A phenylalanine on a β-strand marks the site that this nanobody covers on a bacterial HicB-like antitoxin domain-containing protein. Small residues surround the ring, and acidic side chains lie farther out.

Target sequence: MRYFIALVHKDRDSAFGISFPDLPAVFSAADEEEDLTACAIEALRLWAEDEILPMPSSYDEISSRQDIRTQLAEGAFLTRVPFIEDTTRTVRANVTFDKGMLEAIDKAAKERGLTRSAFLASAARKDIEAA

Starting nanobody: EVQLVESGGRLVRTGGSLRLSCAASGYIPKFYYMGWFRQAPGKEREVVAAISVRGGLTWYADSVKGRFTISRDNAKNTVYLQMNSLKPEDTAVYYCARYDGGTIKVSFPELYDYWGQGTQVTVSS

Co-folded model of the target and the binder:
């Protein structure tokens, strides 16, 4: 998992505008502050569909750029965005559950047309990205 | 029905200035993106500048940074491209385009839903 720095603007009576110093051609927006991370992650995924994500710059590298300092002085702020890199390589992991919980997991996966592994991965991703 | 109408294209001399306008009519969403694209004869359409209309974000192609400025007048639903220090290589048909989604890669013309008819800019030596 890597962390990208997002630059966030909020003008009066507007949505939050989201940009990425490492990906200057990608923009996103969120209506509410609590949605910033989810919207930013979606933007990174859109980029990654067709392009290789660059190595993320550090907070210090980004915050020292003159163009970024100008925007910070105008009221923008920086935030860290967690991004779980998708690979084509799967690995086996052993996990232990309470029997009742595992039955509930399997029922929920079946209702959604998912394998146990696919359901668990999807649920964990949602929880990680909601943070 | 959404319509975009560009205006302001004309013949100017090298080193001159020109302002293009893109007036939008029809439905105006709460959040959207506007882009200026250009297409020279025999070349592919390329993004020149983009703006998030309600996020305060602007983007410029390297070939025009420091010379062109994109801006917006919210009251008129109009986006402008101020073009300074014009060069012959800026000669093209200029198009404005709109995308109503939340996330955009500004250089991808395929993402834009609405396009104007274009306005010719010619820069003479």
């Amino acid at each position: 998992m890597r962390y990208f720095i997002a630059l966030v603007h909020k003008d009066r009576d507007s949505a939050f505008g989201i940009s990425f110093p490492d990906l200057p051609a990608v923009f996103s927006a969120a209506d509410e502050e609590e949605d910033l991370t989810a919207c930013a992650i979606e933007a990174l995924r859109l980029w990654a569909e067709d392009e290789i994500l660059p190595m993320p710059s550090s907070y210090d590298e980004i915050s020292s750029r003159q163009d970024i300092r100008t925007q910070l002085a105008e009221g923008a702020f920086l935030t860290r965005v967690p991004f779980i890199e998708d690979t084509t390589r799967t690995v086996r992991a052993n996990v232990t559950f309470d029997k009742g919980m595992l039955e509930a997991i399997d029922k929920a996966a079946k209702e959604r047309g998912l394998t146990r592994s696919a359901f668990l991965a999807s649920a964990a991703r949602k929880d990680i990205e909601a943070a | 029905e959404v319509q975009l109408v560009e205006s302001g294209g004309r013949l100017v001399r090298t080193g001159g200035s020109l302002r293009l306008s893109c007036a939008a009519s029809g439905y105006i969403p709460k959040f959207y993106y506007m882009g200026w694209f250009r297409q020279a004869p025999g070349k592919e359409r390329e993004v020149v500048a983009a703006i998030s209309v309600r996020g305060g974000l602007t983007w410029y192609a390297d070939s025009v940074k420091g010379r062109f400025t994109i801006s917006r007048d919210n009251a008129k639903n109009t986006v402008y491209l101020q073009m300074n220090s014009l060069k012959p290589e800026d000669t093209a048909v200029y198009y404005c385009a709109r995308y109503d989604g939340g996330t955009i890669k500004v250089s991808f013309p395929e993402l834009y839903d609405y396009w104007g008819q274009g306005t010719q800019v010619t820069v003479s030596s």

Nothing here has been tested at the bench: the structures and all effects on binding are a model's predictions. Residues are numbered sequentially along each chain, without an antibody scheme. In the starting design, binder residues Tyr33, Leu57, Trp59, Ile104 and Val106 gather around that ring, target Phe27, while the CDR3 backbone forms hydrogen bonds with the backbone of target Ala25, Phe27 and Ala29. Each mutation is made in the binder and judged against the template, meaning the best design so far.

Trial 1 makes Gly102→Asn in CDR3, where the glycine has a backbone hydrogen bond with target Ala29. By the model, the variant is more likely to bind, and it becomes the template. Asn102 keeps that bond and adds one from its side chain to the Ala29 backbone, which plausibly steadies the loop. Elsewhere, binder Lys30 and Arg54 gain salt bridges to target Asp31, and binder Ile104 stops packing against target Phe27.

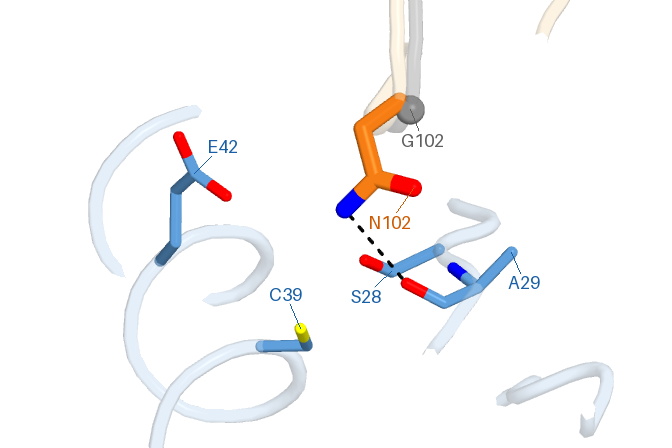
Gly102→Asn beside target Ser28, Ala29 and Glu42, with the old side chain in gray, the new one in orange and target residues in blue. Here and below, any dashes link polar atoms that lie close in one sampled model; some don't hold up in repeat predictions, and the text doesn't count them.

Trial 2 tests Thr103→Trp. This CDR3 threonine spans a strand and a helix of the target, hydrogen bonding to Ser28 and Glu42 and resting against both of them and Ala43. The model rates the variant less likely to bind. It finds no reliable placement for it, perhaps because an indole is too large for the space and cannot reproduce the hydroxyl's bonds.

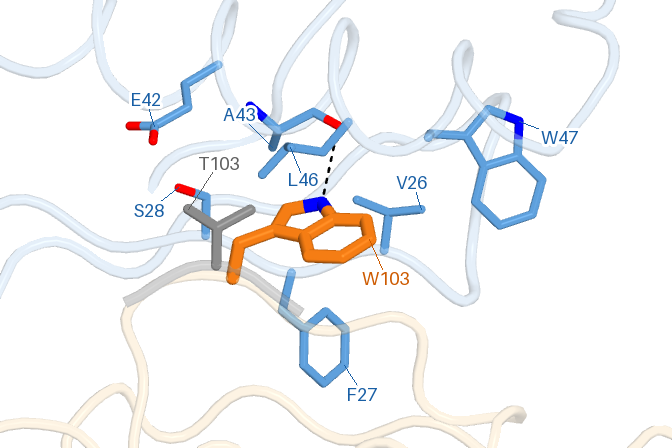
Thr103→Trp among target Ser28, Glu42, Ala43 and Leu46.

In trial 3, Thr103→Lys puts a positive charge where the threonine bonds to target Ser28 and Glu42. Binding is predicted to be far less likely, and the binder's position is uncertain. Any attraction to Glu42 apparently fails to compensate for fitting a long, charged chain into close quarters.

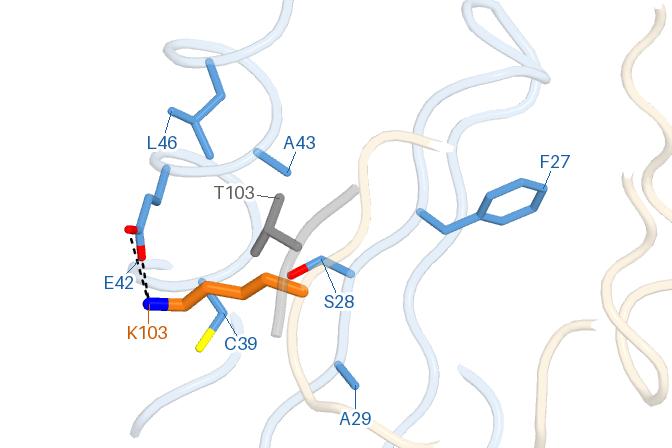
Thr103→Lys with target Ser28, Cys39, Glu42 and Ala43.

Trial 4 moves along CDR3 to Val106→Glu. The valine lies against target Ala25 and Phe27 and shares a backbone hydrogen bond with Ala25. This variant is far less likely to bind, according to the model. No dependable arrangement emerges, but a likely cause is the cost of stripping water from a carboxylate on a nonpolar surface.

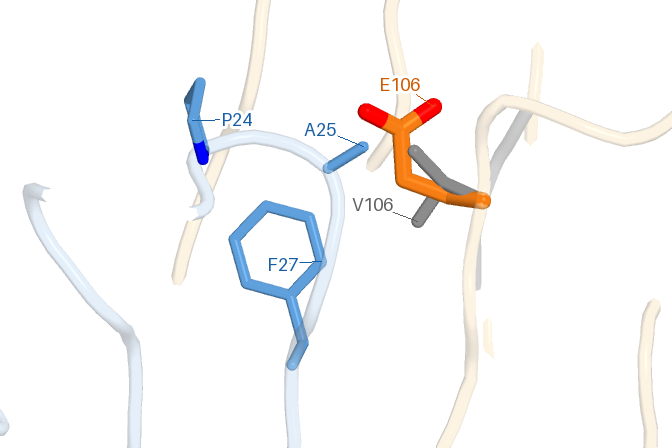
Val106→Glu beside target Pero24, Ala25 and Phe27.

Trial 5, Val106→Ile, adds a carbon to the same side chain over target Ala25 and Phe27. The predicted chance of binding is about the same, and the template keeps valine. Isoleucine preserves the packing and the backbone bond, while binder Arg54 gains a backbone bond with target Ala15. The patch seems to accept either branched hydrophobic residue.

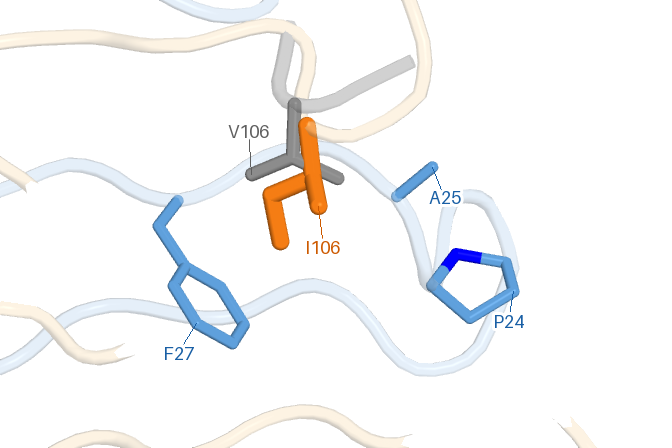
Val106→Ile beside target Pro24, Ala25 and Phe27.

Trial 6 makes Lys30→Ala in CDR1, where the lysine forms a salt bridge with target Asp31. The model finds the variant about as likely to bind as the template. Alanine has no lasting contact with the target, so the bridge appears to be worth little, as is common for ion pairs exposed to water.

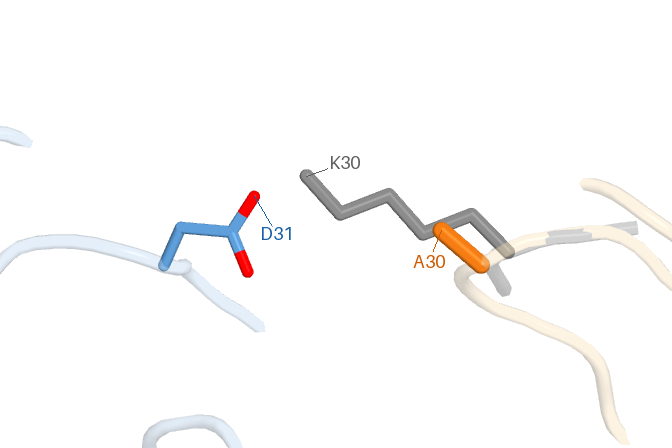
Lys30→Ala near target Asp31.

Trial 7 replaces the same partner of target Asp31 with a small polar residue, Lys30→Thr. Again the predicted likelihood of binding holds level. Threonine makes no persistent contact, binder Arg54 also loses its bridge to Asp31, and binder Ile104 regains its packing against target Phe27. This supports the view that pairing with Asp31 is dispensable, though Lys30 stays in the template.

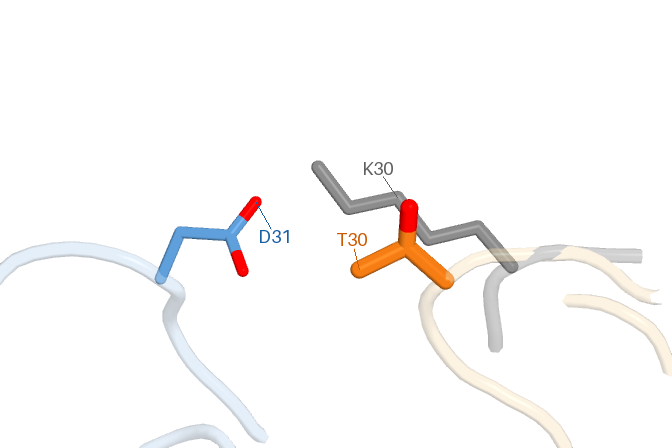
Lys30→Thr near target Asp31.

Trial 8 tries Thr103→Met, a flexible nonpolar chain in place of the threonine that touches target Ser28, Glu42 and Ala43. The variant comes out less likely to bind in the model. Methionine touches the same residues but loses the hydrogen bonds to Ser28 and Glu42, which suggests that filling the space is only part of what threonine contributes.

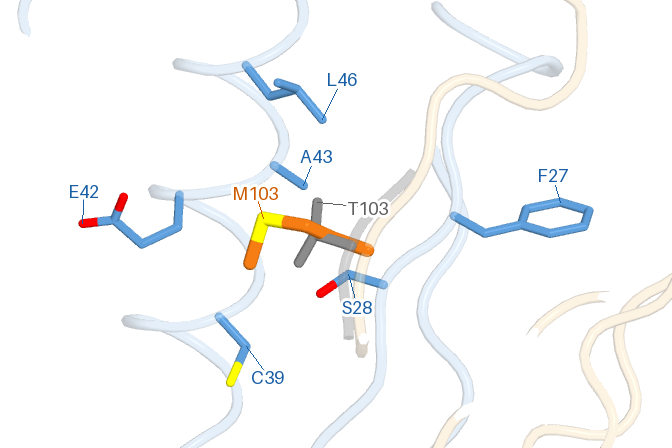
Thr103→Met among target Ser28, Glu42, Ala43 and Leu46.

Trial 9 is Tyr33→Lys, at a CDR1 position whose ring leans on target Phe27. The model judges binding far less likely and cannot place the variant with confidence. Lysine probably gives up useful ring-to-ring packing while bringing a charge next to a hydrophobic side chain.

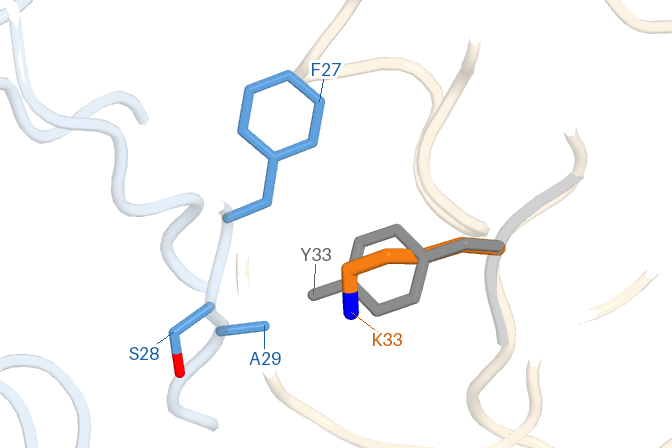
Tyr33→Lys, overlaid on the template's pose, with target Phe27, Ser28 and Ala29.

In trial 10, Thr103→Asp substitutes an acid of similar size for the threonine bonded to target Ser28 and Glu42. By the model, this design is far less likely to bind. Its contacts cannot be read reliably, but a carboxylate cannot donate hydrogen bonds as a hydroxyl does, and it would be expected to repel Glu42. Taken with tryptophan, lysine and methionine, the result points to a need for a small, neutral hydrogen bond donor.

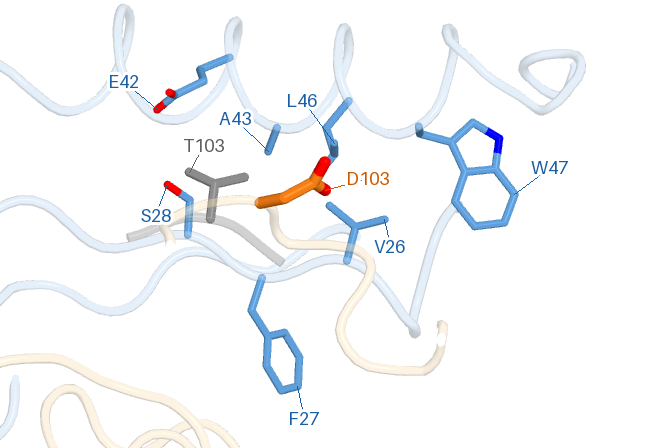
Thr103→Asp, overlaid on the template's pose, with target Ser28, Glu42 and Ala43.

Trial 11 makes Phe108→Arg in CDR3, where the template's phenylalanine rests against target Asp50 on the helix. The model makes this variant far more likely to bind, and it becomes the template. Arg108 forms salt bridges with target Glu49 and Asp50, and binder Arg54 gains a backbone bond with target Ala15. A positive side chain presumably suits this acidic stretch much better than a nonpolar ring does.

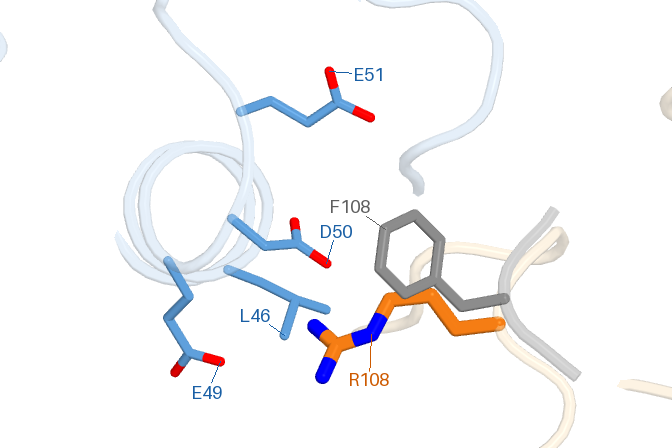
Phe108→Arg with target Leu46, Glu49, Asp50 and Glu51.

Trial 12 turns to CDR2 with Ser52→Phe, replacing a serine that has no regular contact with the target. Binding is about equally likely in the prediction, so serine stays. The new ring reaches target Gly17 and Ala29, but binder Phe31 loses its packing against target Ala29 and Ala30, and binder Arg54 loses its bridge to target Asp31. The gains and losses may simply cancel.

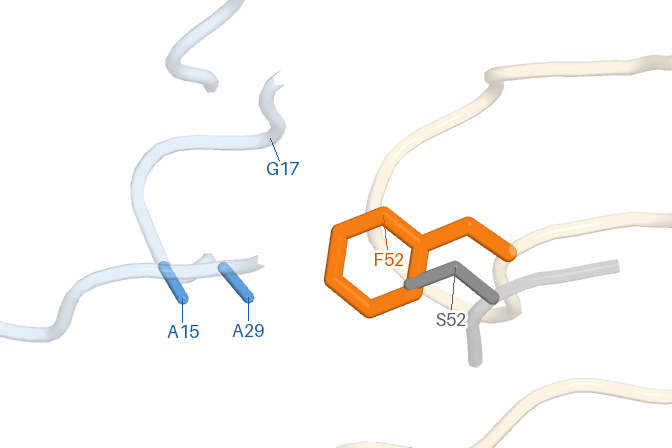
Ser52→Phe near target Ala15, Gly17 and Ala29.

Trial 13 shortens a CDR3 side chain with Ile104→Val. In the current template, the isoleucine's steady contact is a backbone hydrogen bond with target Phe27. The model considers the variant less likely to bind. That bond survives, and binder Leu57 and Trp59 even gain contact with target Ser19 and Pro24, respectively, so the contacts do not explain the decline.

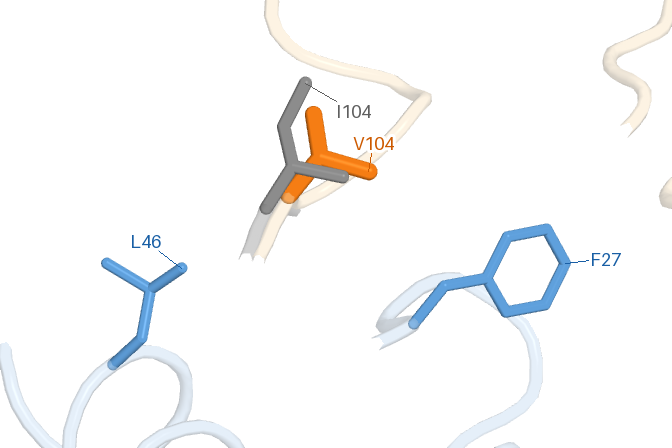
Ile104→Val with target Phe27 and Leu46.

Trial 14 tests Phe31→Leu in CDR1, where the ring covers target Ala15, Ala29, Ala30 and Asp31. The modelled likelihood of binding is essentially unchanged, and Phe31 is retained. Leucine reaches only Ala15 and Ala29. Meanwhile binder Leu57 and Trp59 pick up target Ser19 and Pro24, and binder Asn102 hydrogen bonds to target Ser28. A smaller hydrophobic residue seems sufficient, possibly helped by these adjustments.

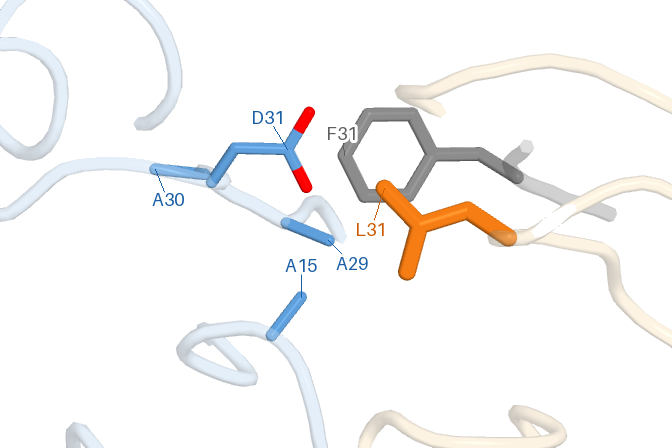
Phe31→Leu with target Ala15, Ala29, Ala30 and Asp31.

In trial 15, Leu57→Gln changes a CDR2 residue that sits against target His9, Gly17, Ile18 and Phe27. The variant is about as likely to bind, by the model, and is not carried forward. Glutamine keeps the Gly17 and Phe27 packing and hydrogen bonds to the Ile18 backbone, which may offset its lost packing against His9 and Ile18. Binder Arg108 also settles against target Asp50.

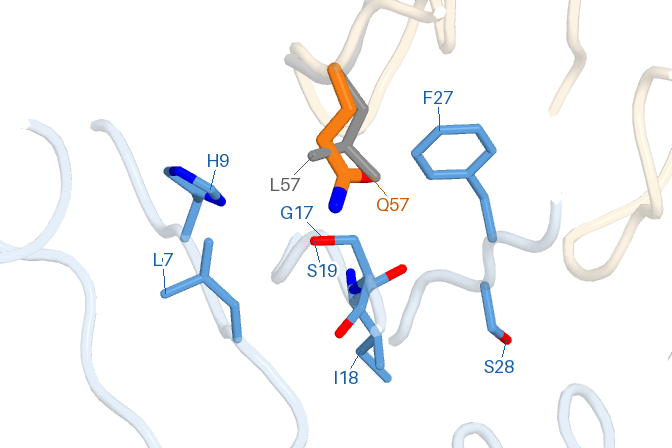
Leu57→Gln among target His9, Gly17, Ile18 and Phe27.

Trial 16 makes Gly56→Asn at the neighboring CDR2 position, which has no consistent contact with the target. The model sees no real difference in the chance of binding, and glycine remains. Asn56 hydrogen bonds to target Asp11, and binder Arg108 again leans on target Asp50. The new bond may do little more than replace bonds to water.

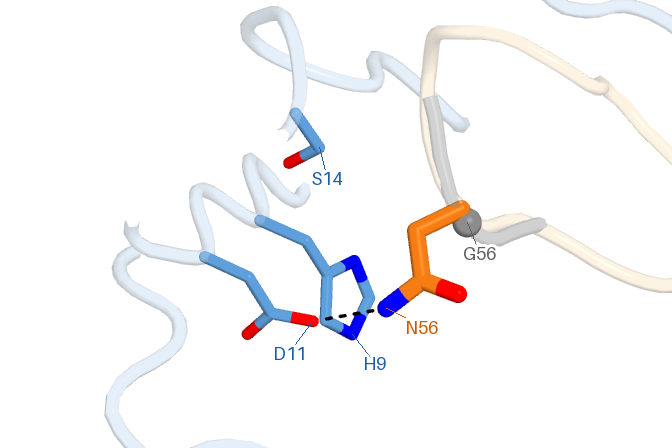
Gly56→Asn near target His9, Asp11 and Ser14.

Trial 17, Ile104→Leu, moves the side chain's branch point at the residue whose backbone pairs with target Phe27. The prediction is that binding becomes far less likely. The backbone bond persists, binder Leu57 and Thr103 gain contact with target Ser19 and Leu46, and binder Arg54 loses its bridge to target Asp31. These shifts do not account for so large an effect. One possibility is that β-branching supports the loop's extended shape, which would explain why valine costs less than leucine, while isoleucine's extra carbon also matters.

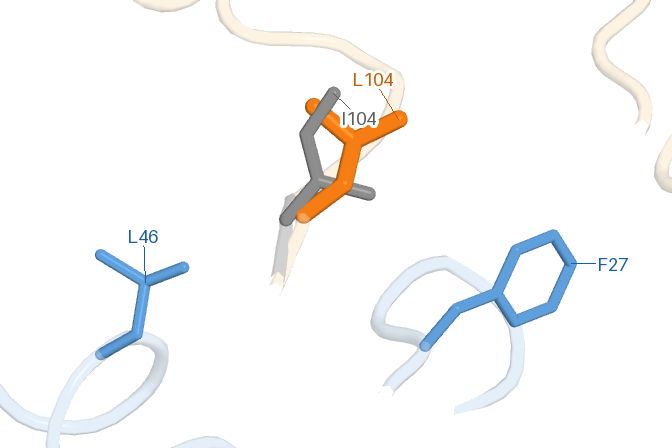
Ile104→Leu with target Phe27 and Leu46.

Trial 18 tries Gly55→Phe in CDR2, where the glycine only grazes target His9, Ala15 and Gly17. The model finds the variant more likely to bind, and it becomes the template. Phe55 lies across target Asp11, Ala15, Phe16 and Gly17, probably covering strand surface that glycine leaves open. Binder Arg54 trades its bonds to target Ala15 and Asp31 for salt bridges with Asp11 and Asp13, which may also contribute. Binder Trp59 gains contact with target Pro24, and binder Leu57 loses touch with target Ile18.

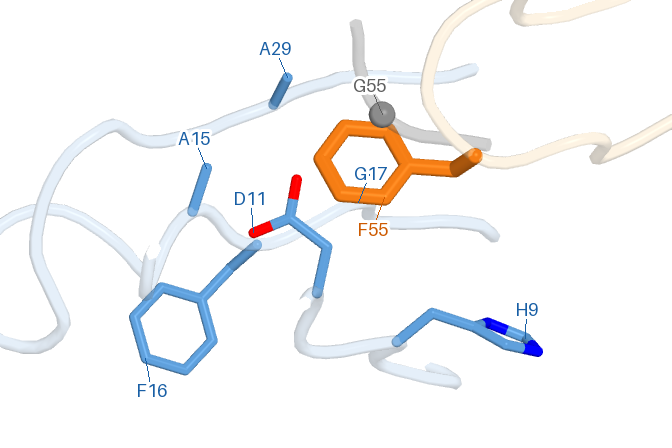
Gly55→Phe with target Asp11, Ala15, Phe16 and Gly17.

The best design overall carries Gly55→Phe/Gly102→Asn/Phe108→Arg. By the model, it is far more likely to bind than the starting nanobody, and its interface is predicted with confidence.

Final nanobody: EVQLVESGGRLVRTGGSLRLSCAASGYIPKFYYMGWFRQAPGKEREVVAAISVRFGLTWYADSVKGRFTISRDNAKNTVYLQMNSLKPEDTAVYYCARYDGNTIKVSRPELYDYWGQGTQVTVSS

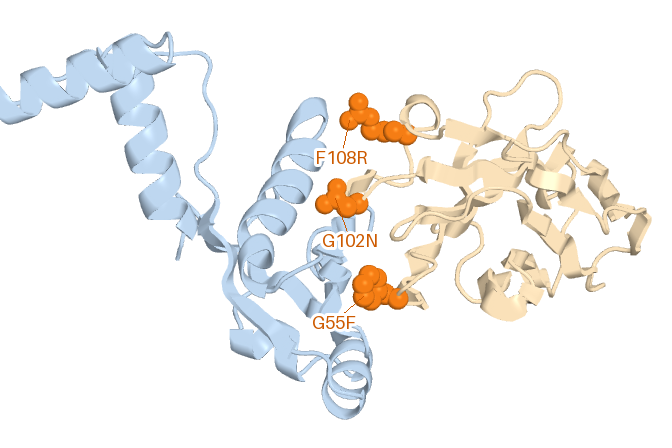
The whole final complex, with the target in pale blue, the binder in pale orange and the side chains from Gly55→Phe/Gly102→Asn/Phe108→Arg as orange spheres.

The predictions favor a binder whose CDR3 backbone pairs with the target from Ala25 to Ala29. Along that stretch they prefer asparagine to glycine at binder position 102, threonine at 103 for its bonds to target Ser28 and Glu42, isoleucine at 104, and valine or isoleucine at 106. Target Phe27 is enclosed by binder Tyr33, Leu57, Trp59, Ile104 and Val106, and a phenylalanine at 55 extends the packing toward target Ala15 and Gly17. Arginine at binder position 108 suits the acidic end of the target helix, where binder Lys105 also bridges to target Asp50 and Glu51. The roles of Lys105 and Trp59 rest on modelled contacts alone, since no trial changes them.

Binder positions 30, 31, 52, 56 and 57 tolerate the mutations tried, without predicted gain. The changes to avoid, by the model, are bulk, charge or loss of the hydroxyl at 103, even close relatives of isoleucine at 104, and charged residues beside target Phe27, such as lysine at 33 or glutamate at 106.